# Mutating an antibody Fv against ThiS

The target is the sulfur carrier protein ThiS from Vibrio.

Target sequence: MNIMVNEEVVLLDGVTSVSGLLTQLEIEINNIAITVNHTIVPHSCWDEFEINSGDQISLFQAIAGG

Starting Fv, with its heavy (H:) and light (L:) chains each numbered sequentially: VH: QVQLQESGPGLVKPSETLSLTCTVSGGSSSGVVYLDGWIRQPPGKGLEWIGSILAGEITFYNPSLKSRVTISVDTSKNQFSLKMNSMTAADTAVYYCARGDLKPAKSLRLVEGPGFEYWGQGTLVTVSS VL: QSALTQPPSVSGAPGQRVAISCTGSSANIGSGYGVHWYQQLPRTAPKLLIYGNSNRPSGVPDRFSGSQSGTSASLVITGLQPEDEADYFCQSDDTSEDMAVFGTGTKVTVL

Computed backbone of the complex, before any changes:
Amino acid sequence: MNIMVNEEVVLLDGVTSVSGLLTQLEIEINNIAITVNHTIVPHSCWDEFEINSGDQISLFQAIAGG
Amino acid sequence: QVQLQESGPGLVKPSETLSLTCTVSGGSSSGVVYLDGWIRQPPGKGLEWIGSILAGEITFYNPSLKSRVTISVDTSKNQFSLKMNSMTAADTAVYYCARGDLKPAKSLRLVEGPGFEYWGQGTLVTVSS
Amino acid sequence: QSALTQPPSVSGAPGQRVAISCTGSSANIGSGYGVHWYQQLPRTAPKLLIYGNSNRPSGVPDRFSGSQSGTSASLVITGLQPEDEADYFCQSDDTSEDMAVFGTGTKVTVL
Repeated sequence: MNIMVNEEVVLLDGVTSVSGLLTQLEIEINNIAITVNHTIVPHSCWDEFEINSGDQISLFQAIAGG
Repeated sequence: QVQLQESGPGLVKPSETLSLTCTVSGGSSSGVVYLDGWIRQPPGKGLEWIGSILAGEITFYNPSLKSRVTISVDTSKNQFSLKMNSMTAADTAVYYCARGDLKPAKSLRLVEGPGFEYWGQGTLVTVSS
Repeated sequence: QSALTQPPSVSGAPGQRVAISCTGSSANIGSGYGVHWYQQLPRTAPKLLIYGNSNRPSGVPDRFSGSQSGTSASLVITGLQPEDEADYFCQSDDTSEDMAVFGTGTKVTVL
């Protein structure tokens, strides 16, 4: 499926969740916030939150003081 | 325009818990991720960062205060709060809430943050018997 | 590191240039998150003056400029004005402690 991650098109294979996305992209999950289609997805929901073709995903690196 | 206002008691007895709330008003856009922080300033002294909360979820605390500080968010009220246990005279200060708008990382590498763009006016908290 | 090092005070006559240093380490100023600067007028809240080393928010005059090199940062005020008399604080993230660190503050006096 095709999705957008931080304004880049990403091709995914068999991904069904935010956790699956982060694993497939080999993203270090420490101190990252994520939105899907402009909605914040809490860490506790990452395993269950479904990713669909055409979704727009934004990753925010945690910054203690901005 | 975004406005922040601190509320809470101006006087706290030694050993008691300080509880402050920051109320945020003014429009925000869909997809904006906030860094909400608490900073204090003892009279005539410099700024000390207490802690921050990213996206209402990820907390960061000043290691020197971590054992007695909790920051929380109530998104339904557009508020974030500070609790600080075991107050002493050394904790007498003006307490500020502040907010910065984060931008998404252009790649999975570091991006420059916006700092704390919005500040409350501050509230003096005096610790005295 | 609990605070970034700034000179306690600097002064200049109107129209002159002053520079404020902010010194830290590779874990904070050198980390790449950017250095922010705040102006604090007497009895007021801090105001963001520079973010991400050198960016000015809307409404900040171009006589304020910032830079960063290595483990140090600098705020420069050119064409010094009487209203620039204030306290100035730098701020950086510290990646070794996962914290924000403010500088010790610099009082600017206009002679």

The structures and binding effects described here may be plausible, but they come from computation, not measurement.

## Round 1: H:P114S

H:Pro114, in CDR-H3, rests against the target's last residue, Gly66. Replacing it with serine leaves predicted affinity about the same, and the starting design remains the incumbent. Serine makes a backbone-to-backbone hydrogen bond with Gly66, which proline cannot donate, but L:Tyr33 loses its bond to the target's Gln61. The changes may offset each other.

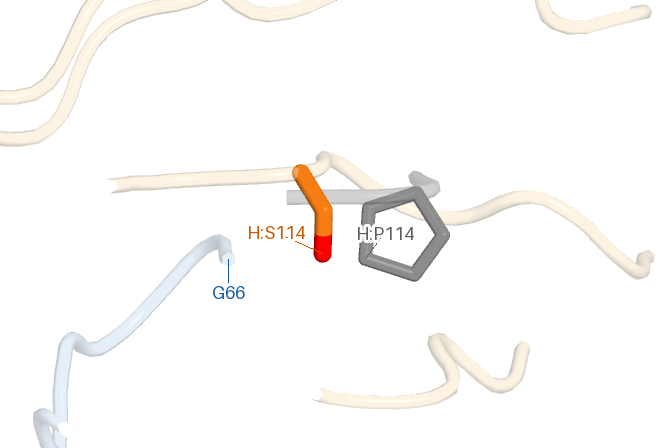
H:P114S beside Gly66, with the old side chain in gray, the new one in orange and the target in blue. Dashes in these pictures mark polar contacts in a single prediction; the description keeps to bonds found in a majority of the models.

## Round 2: H:L54N + L:D93R

H:Leu54 touches the target's Ala33 and Ala62, while L:Asp93 contacts Ile63 and hydrogen-bonds to the backbone of Ala64 and Gly65. The pair of mutations is predicted to diminish binding and is dropped. The variant cannot be placed reliably on the target. A polar amide may suit the alanines poorly, or a long cation may disrupt the backbone bonds.

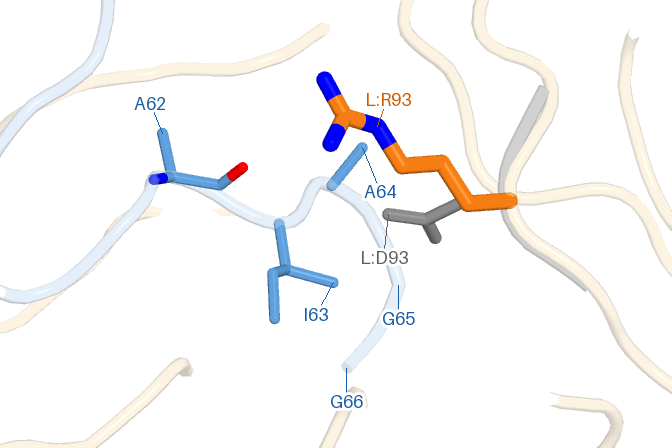
L:D93R, laid onto the earlier design's pose, near target residues Ala62 to Gly66.

## Round 3: H:L110H + H:V111Y

H:Leu110 has no lasting contact with the target, and H:Val111 only grazes Gln61 and Ile63. Predicted affinity holds steady, so the incumbent stays. The histidine also remains disengaged, while the tyrosine reaches the target's Phe60 and Gln61. Why that added contact brings no benefit is unclear.

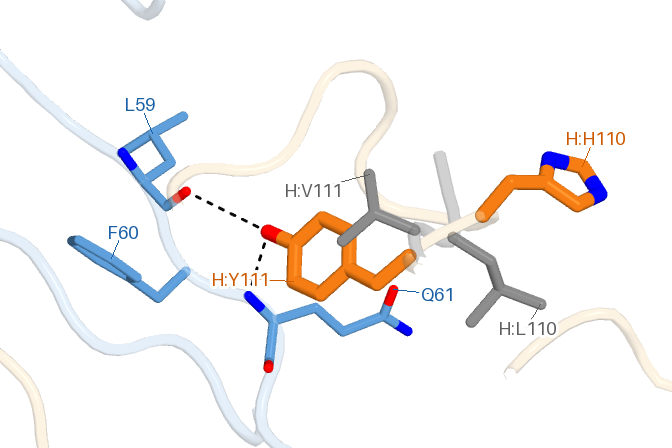
H:L110H + H:V111Y near the target's Leu59, Phe60 and Gln61.

## Round 4: H:E57D + H:I58F

In CDR-H2, H:Glu57 lies against the target's Pro42 and bonds to the backbone of His43, while H:Ile58 touches Asn31. These mutations make little difference to predicted binding and are not kept. The shorter acid preserves the His43 bond, and the phenylalanine meets Ile32, His43 and Trp46 in place of Asn31. The loop seems to exchange one set of contacts for a comparable one.

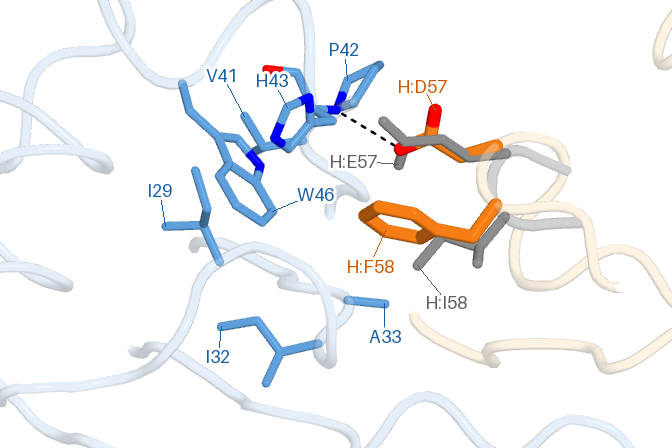
H:E57D + H:I58F with target residues including Ile32, Pro42, His43 and Trp46.

## Round 5: H:E57I + H:L110Y

H:Glu57, the partner of Pro42 and His43, becomes isoleucine, and the disengaged H:Leu110 becomes tyrosine. Predicted affinity decreases, and the incumbent stands. No dependable binding geometry emerges. Isoleucine lacks the hydrogen-bonding side chain that glutamate and aspartate share, but the tyrosine could equally be responsible.

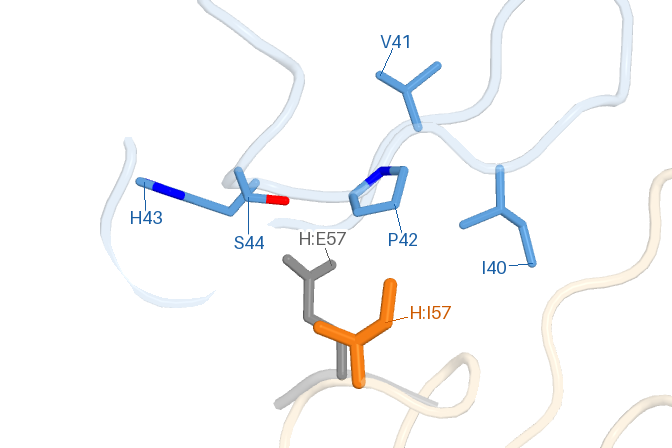
H:E57I beside target residues Ile40 to Ser44.

## Round 6: H:I58L + L:D93N

H:Ile58 contacts Asn31, and L:Asp93 holds the backbone of Ala64 and Gly65. With leucine and asparagine in their places, predicted affinity is essentially unchanged, and neither is adopted. The leucine merely brushes Ala62, and the asparagine bonds to the backbone of Gly65 and Gly66. H:Glu57 and H:Gly115 lose their bonds to His43 and Gly66. A compact polar group at L:93 appears adequate even without a charge.

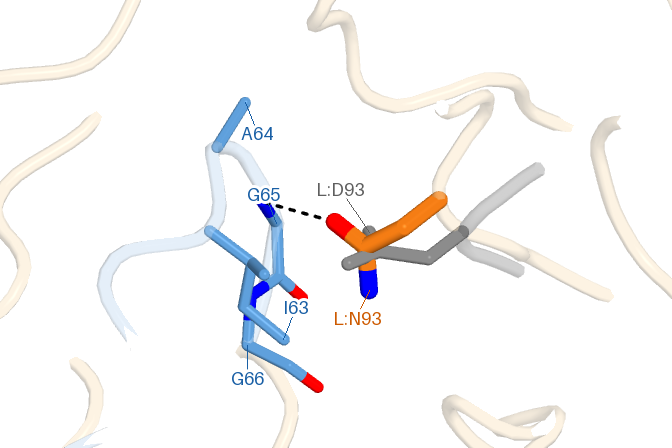
L:D93N alongside target residues Ile63 to Gly66.

## Round 7: H:S30Y + H:L54F

H:Ser30, in CDR-H1, scarcely reaches the target's His38, and H:Leu54 sits against Ala33 and Ala62. Placing aromatic rings at both positions is predicted to boost binding, and this variant becomes the incumbent. The tyrosine leans on His38. The phenylalanine keeps both alanines and extends to the target's Phe60 and Gln61.

Alanines leave room above a strand, and a flat nonpolar ring plausibly covers that surface more fully than leucine. The credit belongs to the pair, since neither mutation is tried alone.

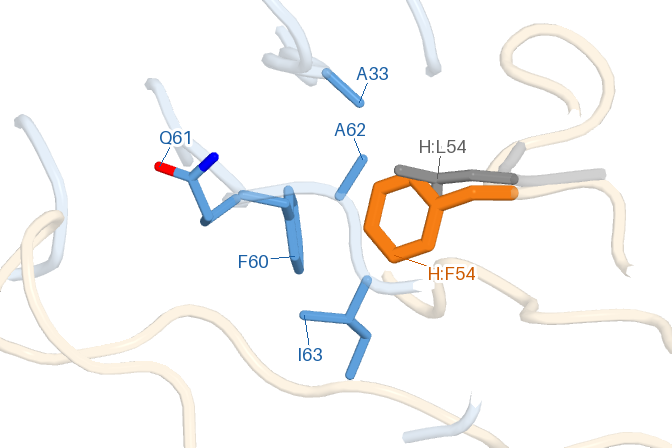
H:L54F among the target's Ala33, Phe60, Gln61, Ala62 and Ile63.

## Round 8: H:A55M

H:Ala55, next to the new phenylalanine, lies just within reach of the target's Ala33 and Ile40. Methionine here lowers predicted affinity, so alanine stays. The longer chain does engage Ile40, but H:Phe54 loses the target's Phe60, H:Glu57 loses Pro42 and H:Leu35 loses Ala64. The added bulk probably pushes its neighbours out of position.

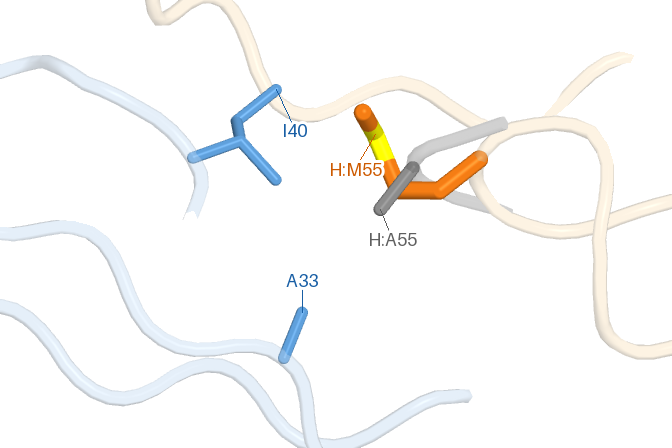
H:A55M near the target's Ala33 and Ile40.

## Round 9: H:F54Y + H:I58E

In the incumbent, H:Phe54 covers Ala33 and the stretch from Phe60 to Ala62, while H:Ile58 touches Asn31, His43 and Ala62. Making both more polar is predicted to diminish binding, and the variant is set aside. Tyrosine bonds to the backbone of Gln61 and Ala62 but lets go of Phe60, and glutamate makes only glancing contact. The new bonds may not repay the lost packing and the cost of stripping water from polar groups.

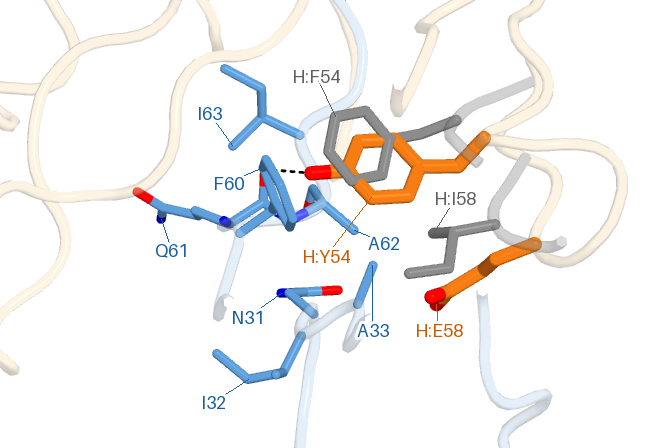
H:F54Y + H:I58E with target residues including Asn31, Ala33 and Phe60 to Ala62.

## Round 10: H:L108Y

H:Leu108, in CDR-H3, nestles against the target's Ile27 and Leu59. Predicted affinity increases with tyrosine, which joins the incumbent. The ring retains both partners and adds Ile32. Because this is the only mutation, the gain can be assigned to it, most likely through fuller coverage of this aliphatic patch.

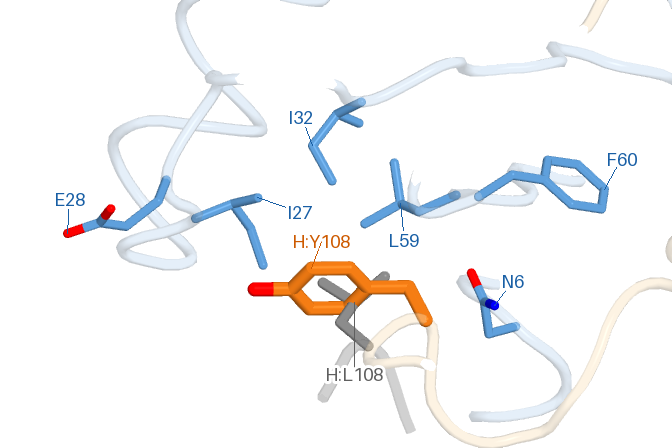
H:L108Y with target residues including Ile27, Ile32 and Leu59.

## Round 11: H:Y108R

H:Tyr108, spanning Ile27, Ile32 and Leu59, now becomes arginine. The change is predicted to diminish binding, and tyrosine is retained. Arginine leaves the patch and forms a salt bridge with the target's Glu8. An ion pair that competes with water is apparently a poor substitute for buried nonpolar surface.

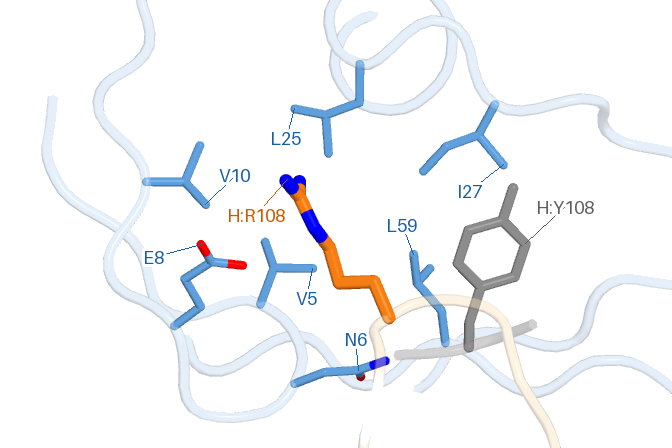
H:Y108R with target residues including Glu8, Ile27 and Leu59.

## Round 12: H:F60L + H:G115E

The binder's H:Phe60 lies across the target's Asn31 and Ala62 to Ala64, while H:Gly115 skirts Gly65 and Gly66. Predicted affinity decreases sharply, and both mutations are discarded. The binder shifts on the target: leucine keeps only Ile63, and glutamate hardly engages. H:Leu35, H:Trp49 and H:Ser52 all lose Ala64. Removing the ring, or putting a charged side chain where glycine had none, could unseat the target's tail.

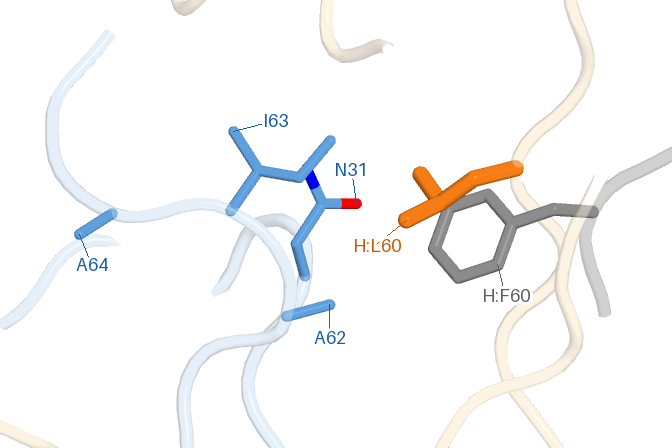
H:F60L beside the target's Asn31, Ala62, Ile63 and Ala64.

## Round 13: H:Y108L + L:A100V

H:Tyr108 covers the Ile27, Ile32 and Leu59 patch, and L:Ala100 sits at the margin of Ala64 and Gly65. A large decrease in predicted affinity follows, leaving the incumbent in place. Leucine gives up Ile32, undoing round 10, which probably explains part of the loss. Valine presses against Ala64 and Gly65 and may crowd the tail.

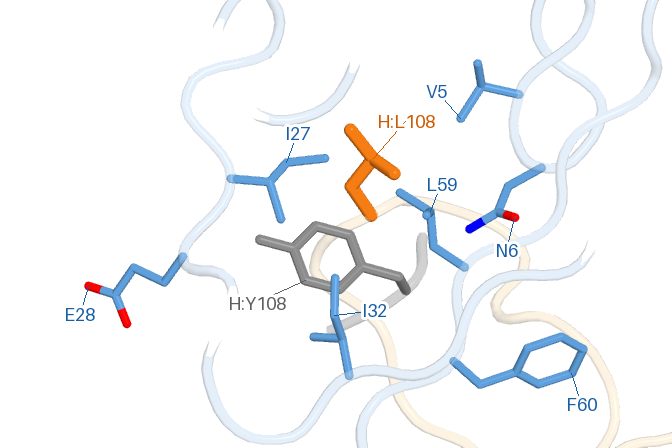
H:Y108L with target residues including Ile27, Ile32 and Leu59.

## Round 14: H:G115L + L:D93F

H:Gly115 borders the terminal glycines, and L:Asp93 now bonds to the backbone from Ala64 through Gly66. Large nonpolar replacements are predicted to diminish binding greatly and are not carried forward. Phenylalanine touches Ala64 and Gly66 but forms none of those bonds, while leucine only skims Gly66. A glycine-rich tail offers mostly backbone, so it likely needs polar partners and room to lie among them.

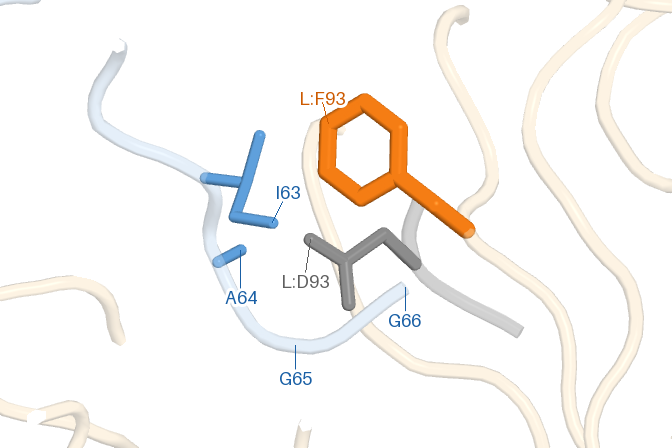
L:D93F next to target residues Ile63 to Gly66.

## Round 15: H:L35K + H:Y108L

H:Leu35 supports Ile63, Ala64 and Gly65, while H:Tyr108 occupies the aliphatic patch. Predicted affinity falls steeply, and the incumbent is kept. Lysine bonds to the Gly65 backbone and touches Gly66 but abandons Ile63 and Ala64. Leucine at H:108 makes only faint contact with Val5, Asn6 and Leu59. Losing the tyrosine probably contributes, and a charge in a nonpolar position may add to the cost.

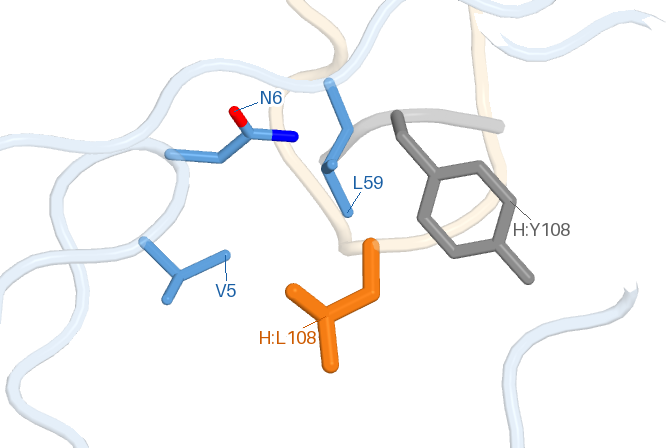
H:Y108L near the target's Val5, Asn6 and Leu59, with the old binder laid onto the new pose.

## Round 16: H:V33W + H:L35I

H:Val33 touches only the target's Phe60, and H:Leu35 lines Ile63 to Gly65. This combination is predicted to boost binding and becomes the incumbent. Tryptophan spreads over Ala33, Thr35, Ser58, Leu59 and Phe60, while isoleucine keeps Ile63 and Gly65. Nearby, H:Val32 and H:Glu57 gain Ile40, although the latter loses its bond to the His43 backbone.

The broad indole seems well matched to neighbouring strands with several small side chains. Its share of the gain cannot be separated from that of the isoleucine.

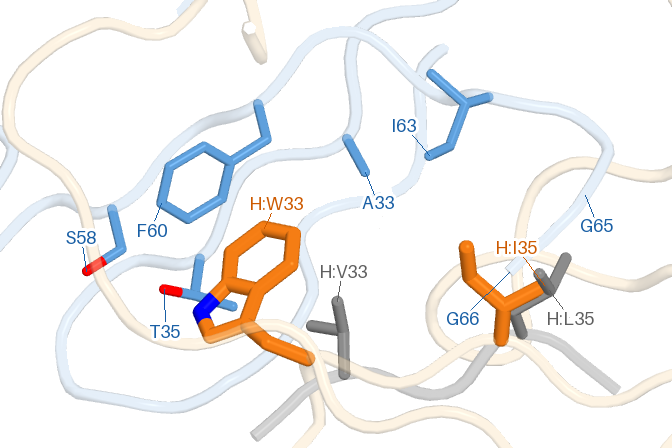
H:V33W + H:L35I with target residues including Ala33, Thr35, Phe60, Ile63 and Gly65.

## Round 17: L:A100S

L:Ala100 makes only marginal contact with Ala64 and Gly65. Serine has no appreciable effect on predicted affinity, so the incumbent is unchanged. It settles against Gly65 without adding a hydrogen bond to the target, and is presumably small enough to leave the tail undisturbed.

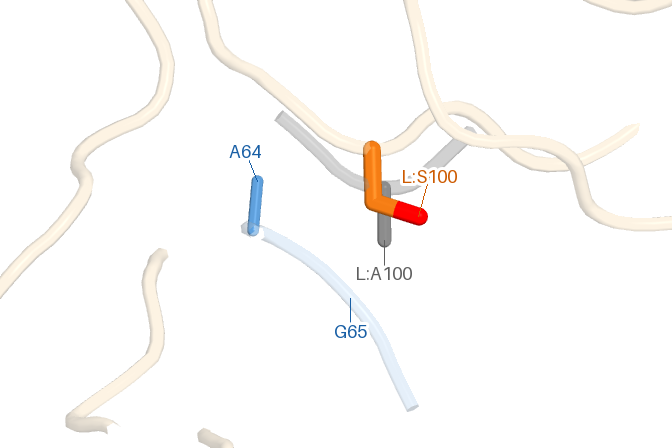
L:A100S beside the target's Ala64 and Gly65.

## Round 18: H:L102V

H:Leu102 touched the target's Phe60 in the starting design but has no persistent contact in the incumbent. Predicted affinity stays level with valine, and leucine is kept. Valine does not engage the target either, which probably explains why shortening this side chain matters so little.

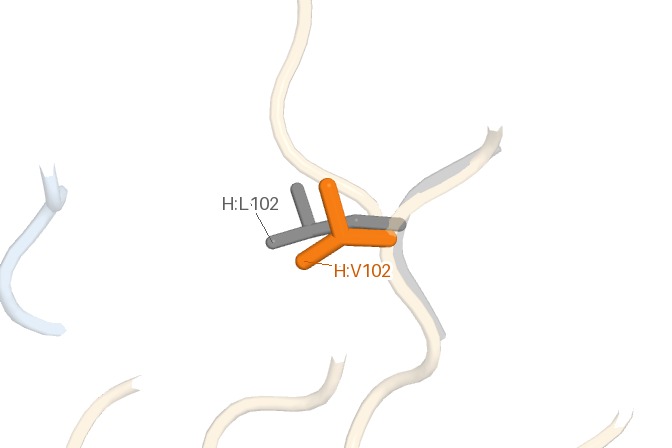
H:L102V, with no target residue close enough to be drawn.

## The resulting design

The best design comes from round 16 and carries H:S30Y + H:V33W + H:L35I + H:L54F + H:L108Y. Its interface is modelled with confidence, and its predicted affinity is far above that of the starting Fv.

Final sequence: VH: QVQLQESGPGLVKPSETLSLTCTVSGGSSYGVWYIDGWIRQPPGKGLEWIGSIFAGEITFYNPSLKSRVTISVDTSKNQFSLKMNSMTAADTAVYYCARGDLKPAKSYRLVEGPGFEYWGQGTLVTVSS VL: QSALTQPPSVSGAPGQRVAISCTGSSANIGSGYGVHWYQQLPRTAPKLLIYGNSNRPSGVPDRFSGSQSGTSASLVITGLQPEDEADYFCQSDDTSEDMAVFGTGTKVTVL

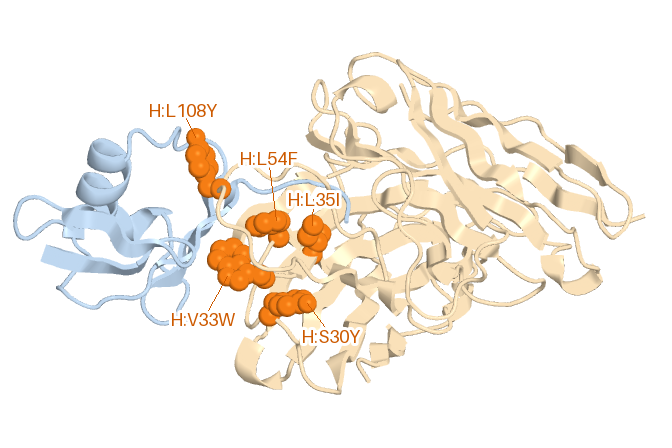
The whole final complex, with the target in pale blue, the binder in pale orange and side chains that differ from the start as orange spheres.

## What ThiS wants from a binder

The predictions favor aromatic coverage of the target's nonpolar surfaces. H:Trp33 and H:Phe54 share the strand face around Ala33 and Phe60, while H:Phe60 covers Asn31 and Ala62 to Ala64. H:Tyr108 fills the patch of Ile27, Ile32 and Leu59, where it is predicted to bind better than leucine or arginine. H:Tyr30 arrives in a favorable pair but is not among the final contacts, so its value is uncertain.

At the target's tail, the predictions favor a close fit with backbone hydrogen bonds, supplied by H:Ser52, H:Gly115, L:His36 and L:Asp93. They point to a compact polar residue at L:93, an aliphatic one at H:35, and small residues at H:115 and L:100, though this rests mostly on paired mutations.

They weigh against bulk at H:55, large side chains crowding the terminal glycines, and trading nonpolar packing for a salt bridge or hydrogen bond. Added contacts appear most useful when they leave the existing fit largely intact.